How can a small protein grip a helical surface that mixes greasy side chains with charged ones? The target, a four-helix bundle protein from Clostridia, offers leucine, isoleucine, valine and methionine among acidic and basic residues, so a partner has to suit both chemistries at once. The structures and outcomes here all come from computer prediction, and no binding has been measured.

Target sequence: MSVIKSKRTTSDMEFIANARKLEIYSIQKCVGFPKRYTFYVSQPIANAATRIYEDVKRGNSIYPLNQHEVQLRRDCFIRANAELQSMISQLEVAQELFGIEMDTLRFWVDIIDTEIRLVKAVMKSDRERYKDLP

Starting binder, a 93-residue minibinder: GQARALFNLLRVSNDLDVDDEEDLREFVRAMKDFMANDPEAAREAQEILDNAKNKEELHEWILRFAEKYPELGEFGKFFKEDVEEYRAEKAAQ

The predicted pose of the binder on its target:
Amino acid sequence: MSVIKSKRTTSDMEFIANARKLEIYSIQKCVGFPKRYTFYVSQPIANAATRIYEDVKRGNSIYPLNQHEVQLRRDCFIRANAELQSMISQLEVAQELFGIEMDTLRFWVDIIDTEIRLVKAVMKSDRERYKDLP
Amino acid sequence: GQARALFNLLRVSNDLDVDDEEDLREFVRAMKDFMANDPEAAREAQEILDNAKNKEELHEWILRFAEKYPELGEFGKFFKEDVEEYRAEKAAQ
Repeated sequence: MSVIKSKRTTSDMEFIANARKLEIYSIQKCVGFPKRYTFYVSQPIANAATRIYEDVKRGNSIYPLNQHEVQLRRDCFIRANAELQSMISQLEVAQELFGIEMDTLRFWVDIIDTEIRLVKAVMKSDRERYKDLP
Repeated sequence: GQARALFNLLRVSNDLDVDDEEDLREFVRAMKDFMANDPEAAREAQEILDNAKNKEELHEWILRFAEKYPELGEFGKFFKEDVEEYRAEKAAQ
């Protein structure tokens, strides 16, 4: 097993696809949370997943022509990563309040961790890709 | 419990600089805690902490540990990718 390339050599579609996977998985699992926590826990988590997907799509849609537009694109990815960190904290709260089955929690954390790394890789690639724009 | 150890492992893994020996040791401690229910894995992780002398040994021993214990899943995979990138960057200099 020889994985020589960083995950930023995977297509730009991978970080979008993983964000969509996170959104769908989060909605599916949050529907199963105890209903007394719908507004305090389930909805915030599902909404964060939706915002993450929207922010990575927004950033990806910007094809920058200058450093200002590079920053507009980067701001979207920064926001997505901040929401990913917030979602981790929200999952910790859910775990403490009523528990999440361990296999579910592990899979959810893996999707989140993957997305954090993919978004960081896109931002790293963007820094090199657009360094010479005016 | 194991859930708390998982969240800590996630945080440590996301902040990990593979060129920083203390970050590598913290990653081993987080993996040991996550693997606490497997006494052999926990013992092996402690042996890494006790015996590895430098970051190069830490890289090799962590890679072998992650390959042996697939329970580490994506954490092991990402560590391997980070070490490979680090080595490629050093070879290019």

The binder meets the target mainly through helices 1 and 5. Each variant is built on the best design so far and compared with it.

## Aspartate at 71

What happens when the binder's Glu71 is changed to Asp?

Result: Predicted binding is unchanged. This loop residue hydrogen-bonds to the target's Arg106 through its backbone, and the bond survives the shorter side chain. Glu71 stays.

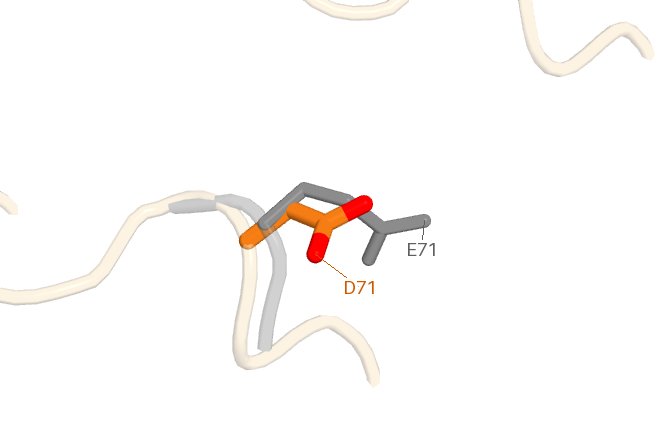
Glu71 to Asp, with the old side chain gray and the new one orange; target residues, blue in these close-ups, are too distant to be drawn here. The close-ups each come from a single predicted structure, whose polar contacts are dashed; the text goes by what most predictions agree on, which may be fewer bonds.

## Glutamine at 71

How does Glu71 to Gln fare?

Result: The replacement is predicted to be tolerated, without gain. The backbone bond to the target's Arg106 again persists, suggesting that neither side-chain length nor charge matters much here. It is not adopted.

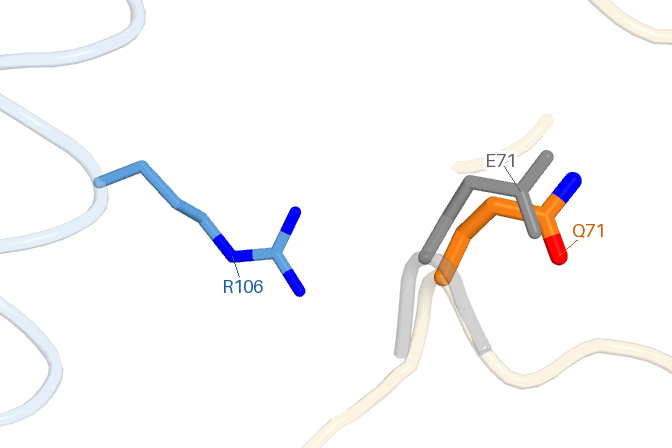
Glu71 to Gln, beside the target's Arg106.

## Positions 3 and 81

What follows from Ala3 to Asn together with Glu81 to Ser?

Result: Predicted binding is reduced. Ala3, in helix 1, rests against the target's Gln95. Asn adds hydrogen bonds to Gln95 and the Ile100 backbone, and reaches Leu105. Position 81, in helix 5, has no lasting contact either way. The extra bonds do not explain the loss, which cannot be assigned to either replacement. Both are dropped.

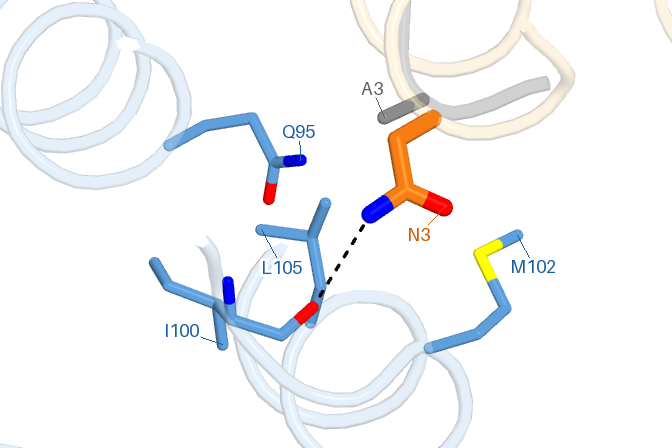
Ala3 to Asn, with the target's Gln95, Ile100, Met102 and Leu105.

## Lysine at 7

What is the effect of Phe7 to Lys?

Result: This is predicted to be severely damaging. Phe7, in helix 1, lies against the target's Ile88, Leu91, Glu92, Gln95 and Leu105. With Lys, the complex has no reliably predicted arrangement. A flexible, charged chain is probably a poor substitute for a ring in this largely nonpolar patch. Phe7 stays.

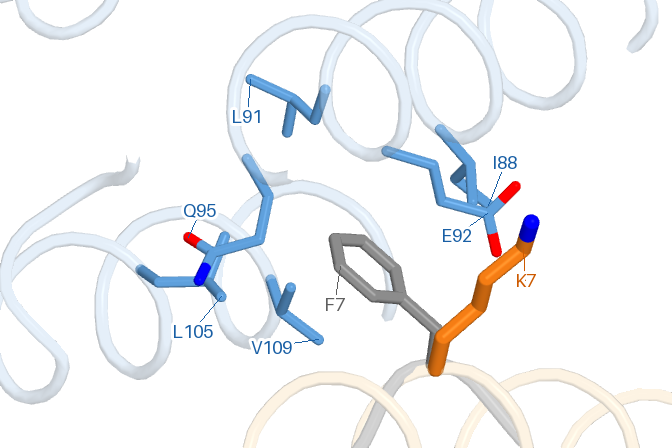
Phe7 to Lys, laid onto the earlier design's pose, with the target's Ile88, Leu91, Glu92, Gln95, Leu105 and Val109.

## Histidine at 78

How does the design respond to Phe78 to His?

Result: Predicted binding is essentially unchanged. Phe78, in helix 5, covers the target's Asp113, Thr114 and Arg117. His keeps these contacts and adds hydrogen bonds to Asp113 and Arg117. This polar surface seems to accept either ring, and Phe78 is retained.

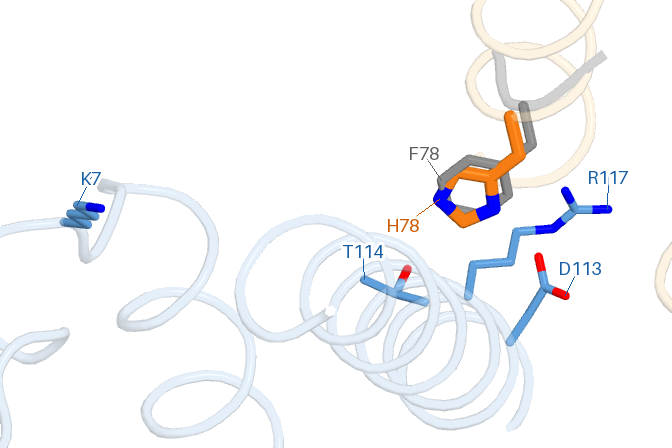
Phe78 to His, with the target's Lys7, Asp113, Thr114 and Arg117.

## Tyrosine at 3

What does Ala3 to Tyr do?

Result: It reduces predicted binding. Tyr extends the contact from the target's Gln95 to Met102 and Leu105, and the binder's Arg11 gains a salt bridge with the target's Glu92. As with Asn, a larger residue touches more without benefit, perhaps because it crowds the helix against the target. Ala3 stays.

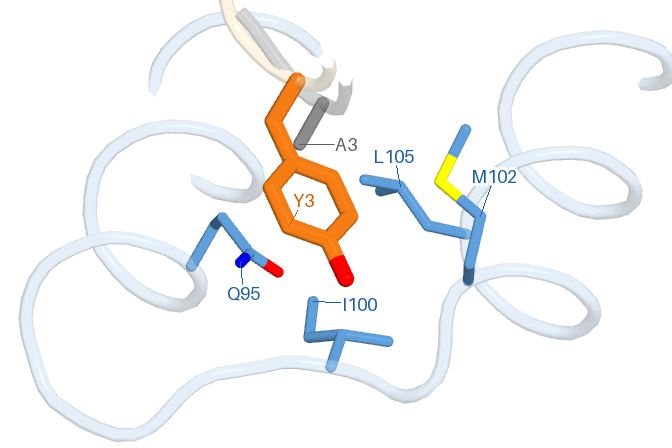
Ala3 to Tyr, with the target's Gln95, Ile100, Met102 and Leu105.

## Positions 14 and 22

What comes of pairing Asn14 to Gln with Glu22 to Asp?

Result: Predicted binding is improved. Asn14, in helix 1, hydrogen-bonds to the target's Asp113, touches Ile116 and makes a backbone bond with Lys120. The longer Gln trades these for a hydrogen bond to the target's Gln85. Position 22, in helix 2, makes no persistent contact before or after. Neither replacement can be credited alone, and both are carried forward.

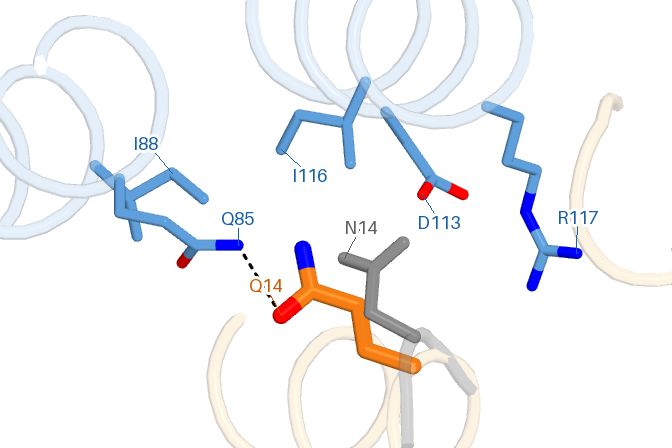
Asn14 to Gln, with the target's Gln85, Ile88, Asp113, Ile116 and Arg117.

## Positions 6 and 85

How do Leu6 to Phe and Glu85 to Asp fare together?

Result: The pair is predicted to be damaging. In helix 1, Phe6 touches the same target residues as Leu: Met102, Leu105, Arg106 and Val109. However, the binder's Gln2 loses the target's Met102, and its Phe7 loses Leu91. In helix 5, the shorter Asp85 gives up the salt bridge to the target's Lys124. Either replacement could be responsible, and neither is kept.

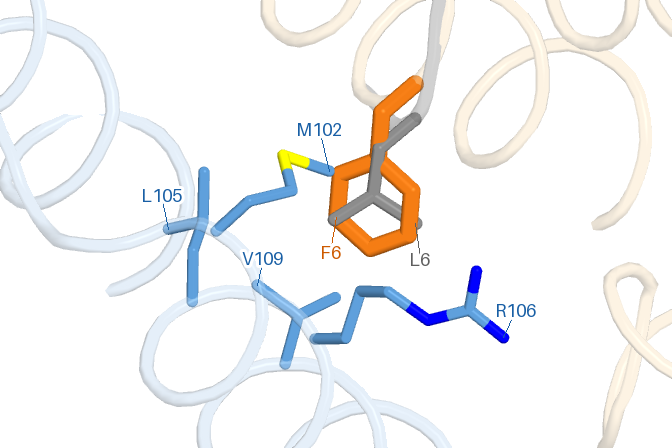
Leu6 to Phe, with the target's Met102, Leu105, Arg106 and Val109.

## Glutamine at 74

What happens with Glu74 to Gln?

Result: This is predicted to be advantageous. Both side chains, in helix 5, lie against the target's Asp110. Gln keeps the shape while removing a negative charge, which plausibly eases repulsion. The gain comes even though the binder's Ser13 loses its hydrogen bonds to the target's Arg117. Gln74 joins the best design so far.

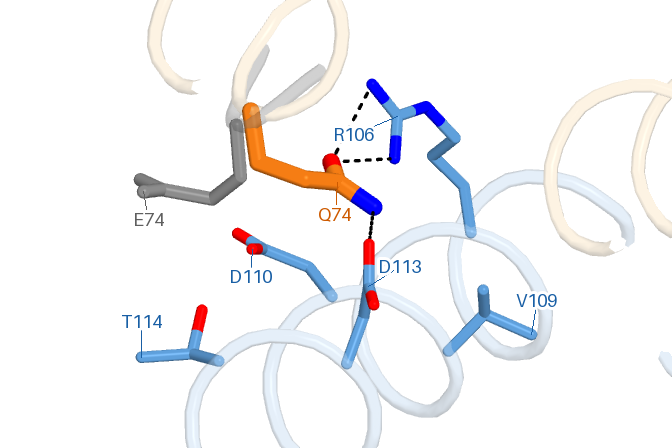
Glu74 to Gln, with the target's Arg106, Val109, Asp110, Asp113 and Thr114.

## Histidine at 6

What is the outcome of Leu6 to His?

Result: Predicted binding is greatly reduced. His still touches the target's Met102, Arg106 and Val109, but loses Leu105. A flat, polar ring probably fits this greasy spot less well than branched leucine, which stays.

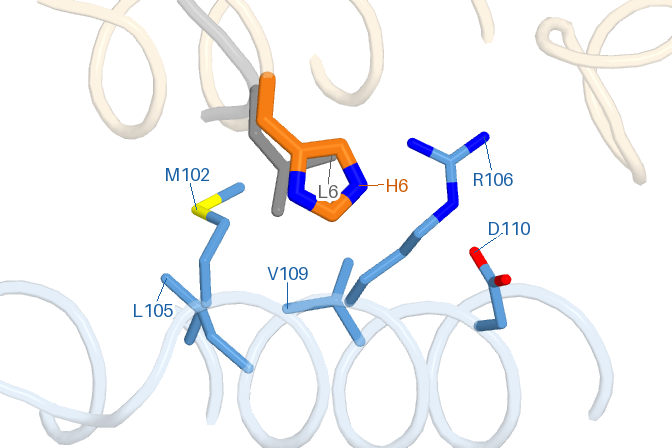
Leu6 to His, with the target's Met102, Leu105, Arg106, Val109 and Asp110.

## Arginine at 74

How does Gln74 to Arg compare?

Result: Predicted binding is reduced. Arg keeps the contact with the target's Asp110, forms a salt bridge with it and hydrogen-bonds to Thr114. These contacts do not account for the loss, though Arg's bulk or the target's nearby Arg106 might. Opposite charge alone is evidently not enough, and Gln74 remains.

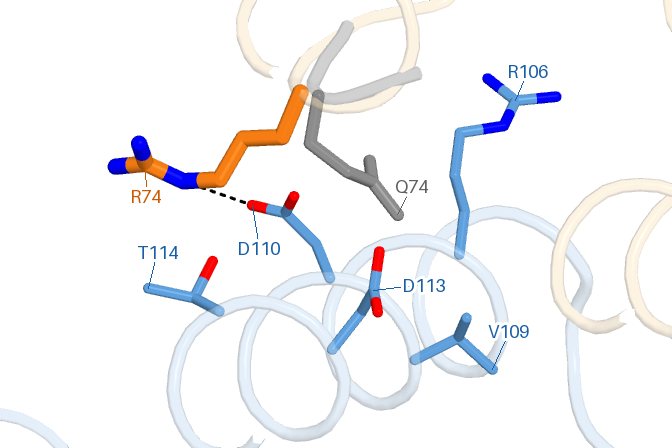
Gln74 to Arg, with the target's Arg106, Val109, Asp110, Asp113 and Thr114.

## Alanine at 76

What follows from Gly76 to Ala?

Result: The replacement improves predicted binding. Neither residue makes lasting contact with the target, so the effect is presumably indirect. Alanine favors helices more than glycine does and may steady helix 5, which carries several contact residues. Ala76 is carried forward.

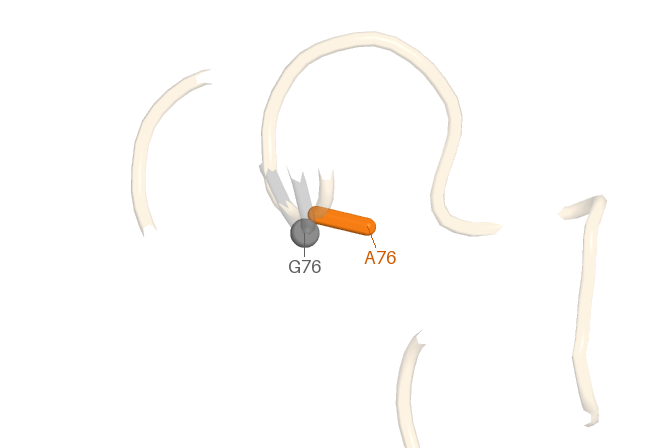
Gly76 to Ala, with no target residue near enough to be drawn.

## Positions 7 and 74

What do Phe7 to Tyr and Gln74 to Asn do in combination?

Result: Together they are predicted to be highly damaging. Tyr7 keeps Phe's contacts and adds a hydrogen bond to the backbone of the target's Leu91. Gln74 by now touches and hydrogen-bonds to the target's Asp113; the shorter Asn loses this and bonds to Thr114, still touching Asp110. Burying a hydroxyl or losing the Asp113 bond could be costly, but the two cannot be separated. Both replacements are discarded.

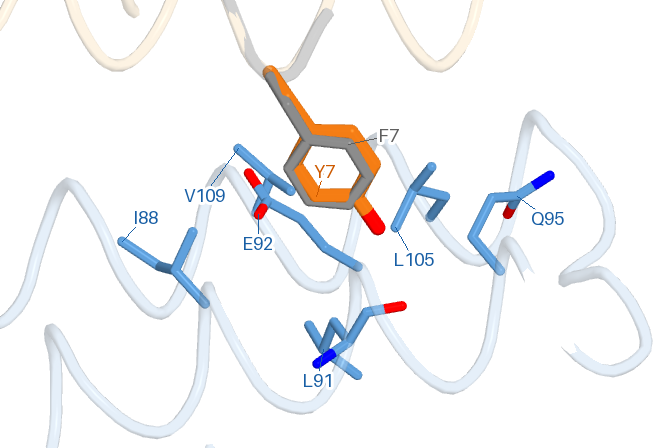
Phe7 to Tyr, with the target's Ile88, Leu91, Glu92, Gln95, Leu105 and Val109.

## Positions 10 and 78

What is the effect of Leu10 to Val with Phe78 to Glu?

Result: Predicted binding is sharply reduced. Leu10, in helix 1, fits against the target's Ile88, Val109 and Asp113, whereas the smaller Val only grazes Ile88 and Val109. Glu78 forms a salt bridge with the target's Arg117, but loses Thr114 and brings negative charge close to Asp113. Looser packing and repulsion may both contribute. Neither replacement is kept.

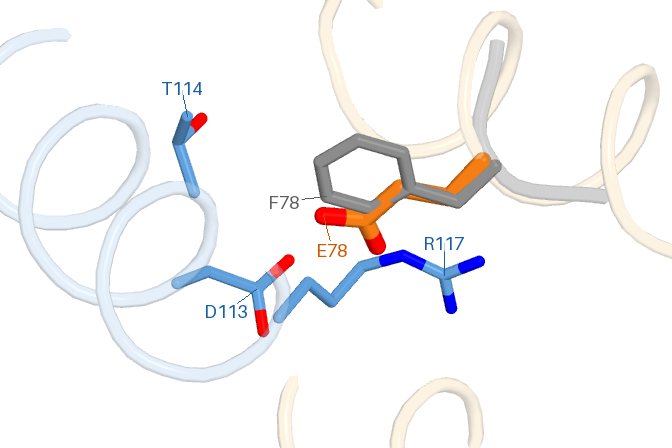
Phe78 to Glu, with the target's Asp113, Thr114 and Arg117.

## Leucine at 75

How does Phe75 to Leu fare?

Result: It is predicted to be very damaging. Phe75, in helix 5, only brushes the target's Val109 and Asp113, and Leu brushes just Asp113. So small a change in contact hardly explains the loss. The ring may instead support the binder's own packing, and it stays.

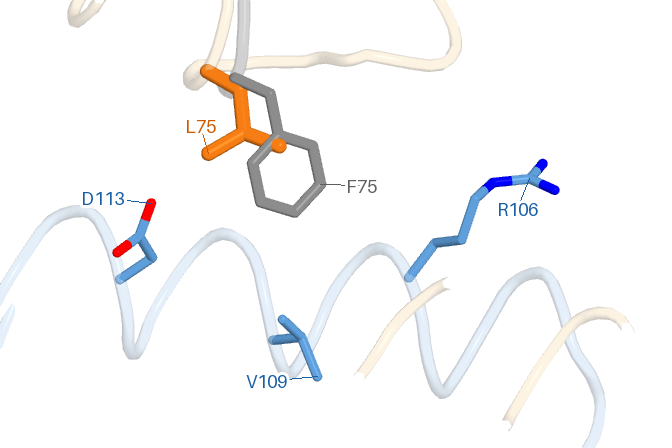
Phe75 to Leu, with the target's Arg106, Val109 and Asp113.

## Aspartate at 75

What about Phe75 to Asp?

Result: Predicted binding is again greatly reduced. Asp loses the light contact with the target's Val109 and puts a like charge near Asp113. Since uncharged Leu also fares badly, loss of the large ring is the likelier shared cause. Phe75 is retained.

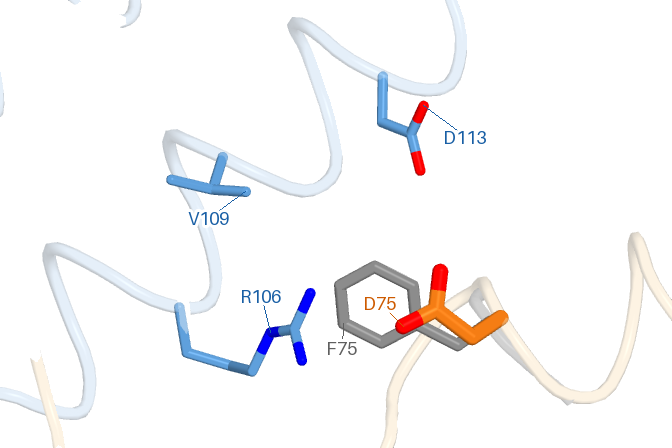
Phe75 to Asp, with the target's Arg106, Val109 and Asp113.

## Phenylalanine at 6

What does Leu6 to Phe do by itself?

Result: Predicted binding is reduced. Phe keeps all of Leu's target partners, and the binder's Gln14 gains a hydrogen bond to the target's Asp113. The contacts do not explain the loss, but alongside His6, this suggests that rings fit here less well than leucine. The replacement may also account for some of its earlier loss in the pair with Asp85. Leu6 stays.

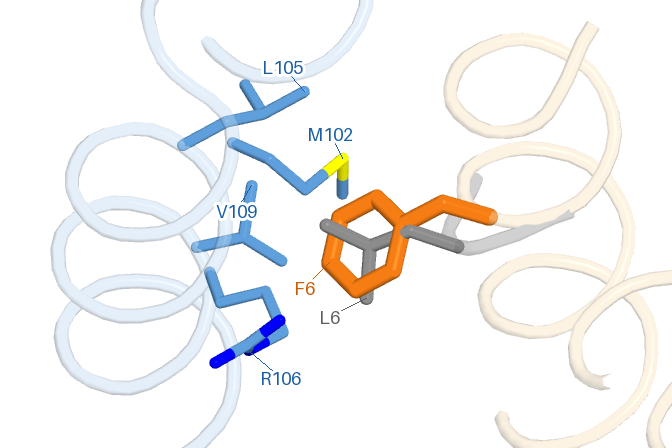
Leu6 to Phe, with the target's Met102, Leu105, Arg106 and Val109.

## What does this target want from a binder?

The best design overall carries Asn14 to Gln, Glu22 to Asp, Glu74 to Gln and Gly76 to Ala. Its predicted binding is greatly improved over the start, and its interface is modelled with confidence.

Final binder: GQARALFNLLRVSQDLDVDDEDDLREFVRAMKDFMANDPEAAREAQEILDNAKNKEELHEWILRFAEKYPELGQFAKFFKEDVEEYRAEKAAQ

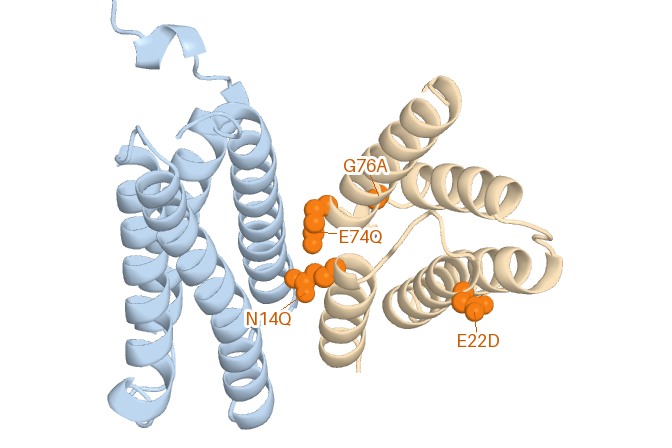
The whole final complex, with the target pale blue, the binder pale orange and the side chains that differ from the start as orange spheres.

On binder helix 1, the predictions favor nonpolar side chains of the right shape: Leu6, Phe7 and Leu10 cover the target's Ile88, Leu91, Met102, Leu105 and Val109, with a small Ala3 beside them. The evidence for Leu10 comes only from a paired replacement. Gln14 and Asp22 are favored as a pair, though neither keeps a lasting target contact in the final model.

On helix 5, they favor neutral Gln74 against the target's Asp110 and Asp113, a Phe or His ring at 78, and Phe75 and Ala76, probably as structural support. The binder's Glu81 and Asp82 form salt bridges with the target's Arg117, and its Glu85 with Lys124. Loop position 71 binds through its backbone and accepts Glu, Asp or Gln.

The predictions argue against bulk at binder position 3, rings at 6, lysine at 7, either charge at 74 and removal of the ring at 75. They also warn against counting on extra hydrogen bonds or salt bridges, since several variants gain these while their predicted binding is reduced.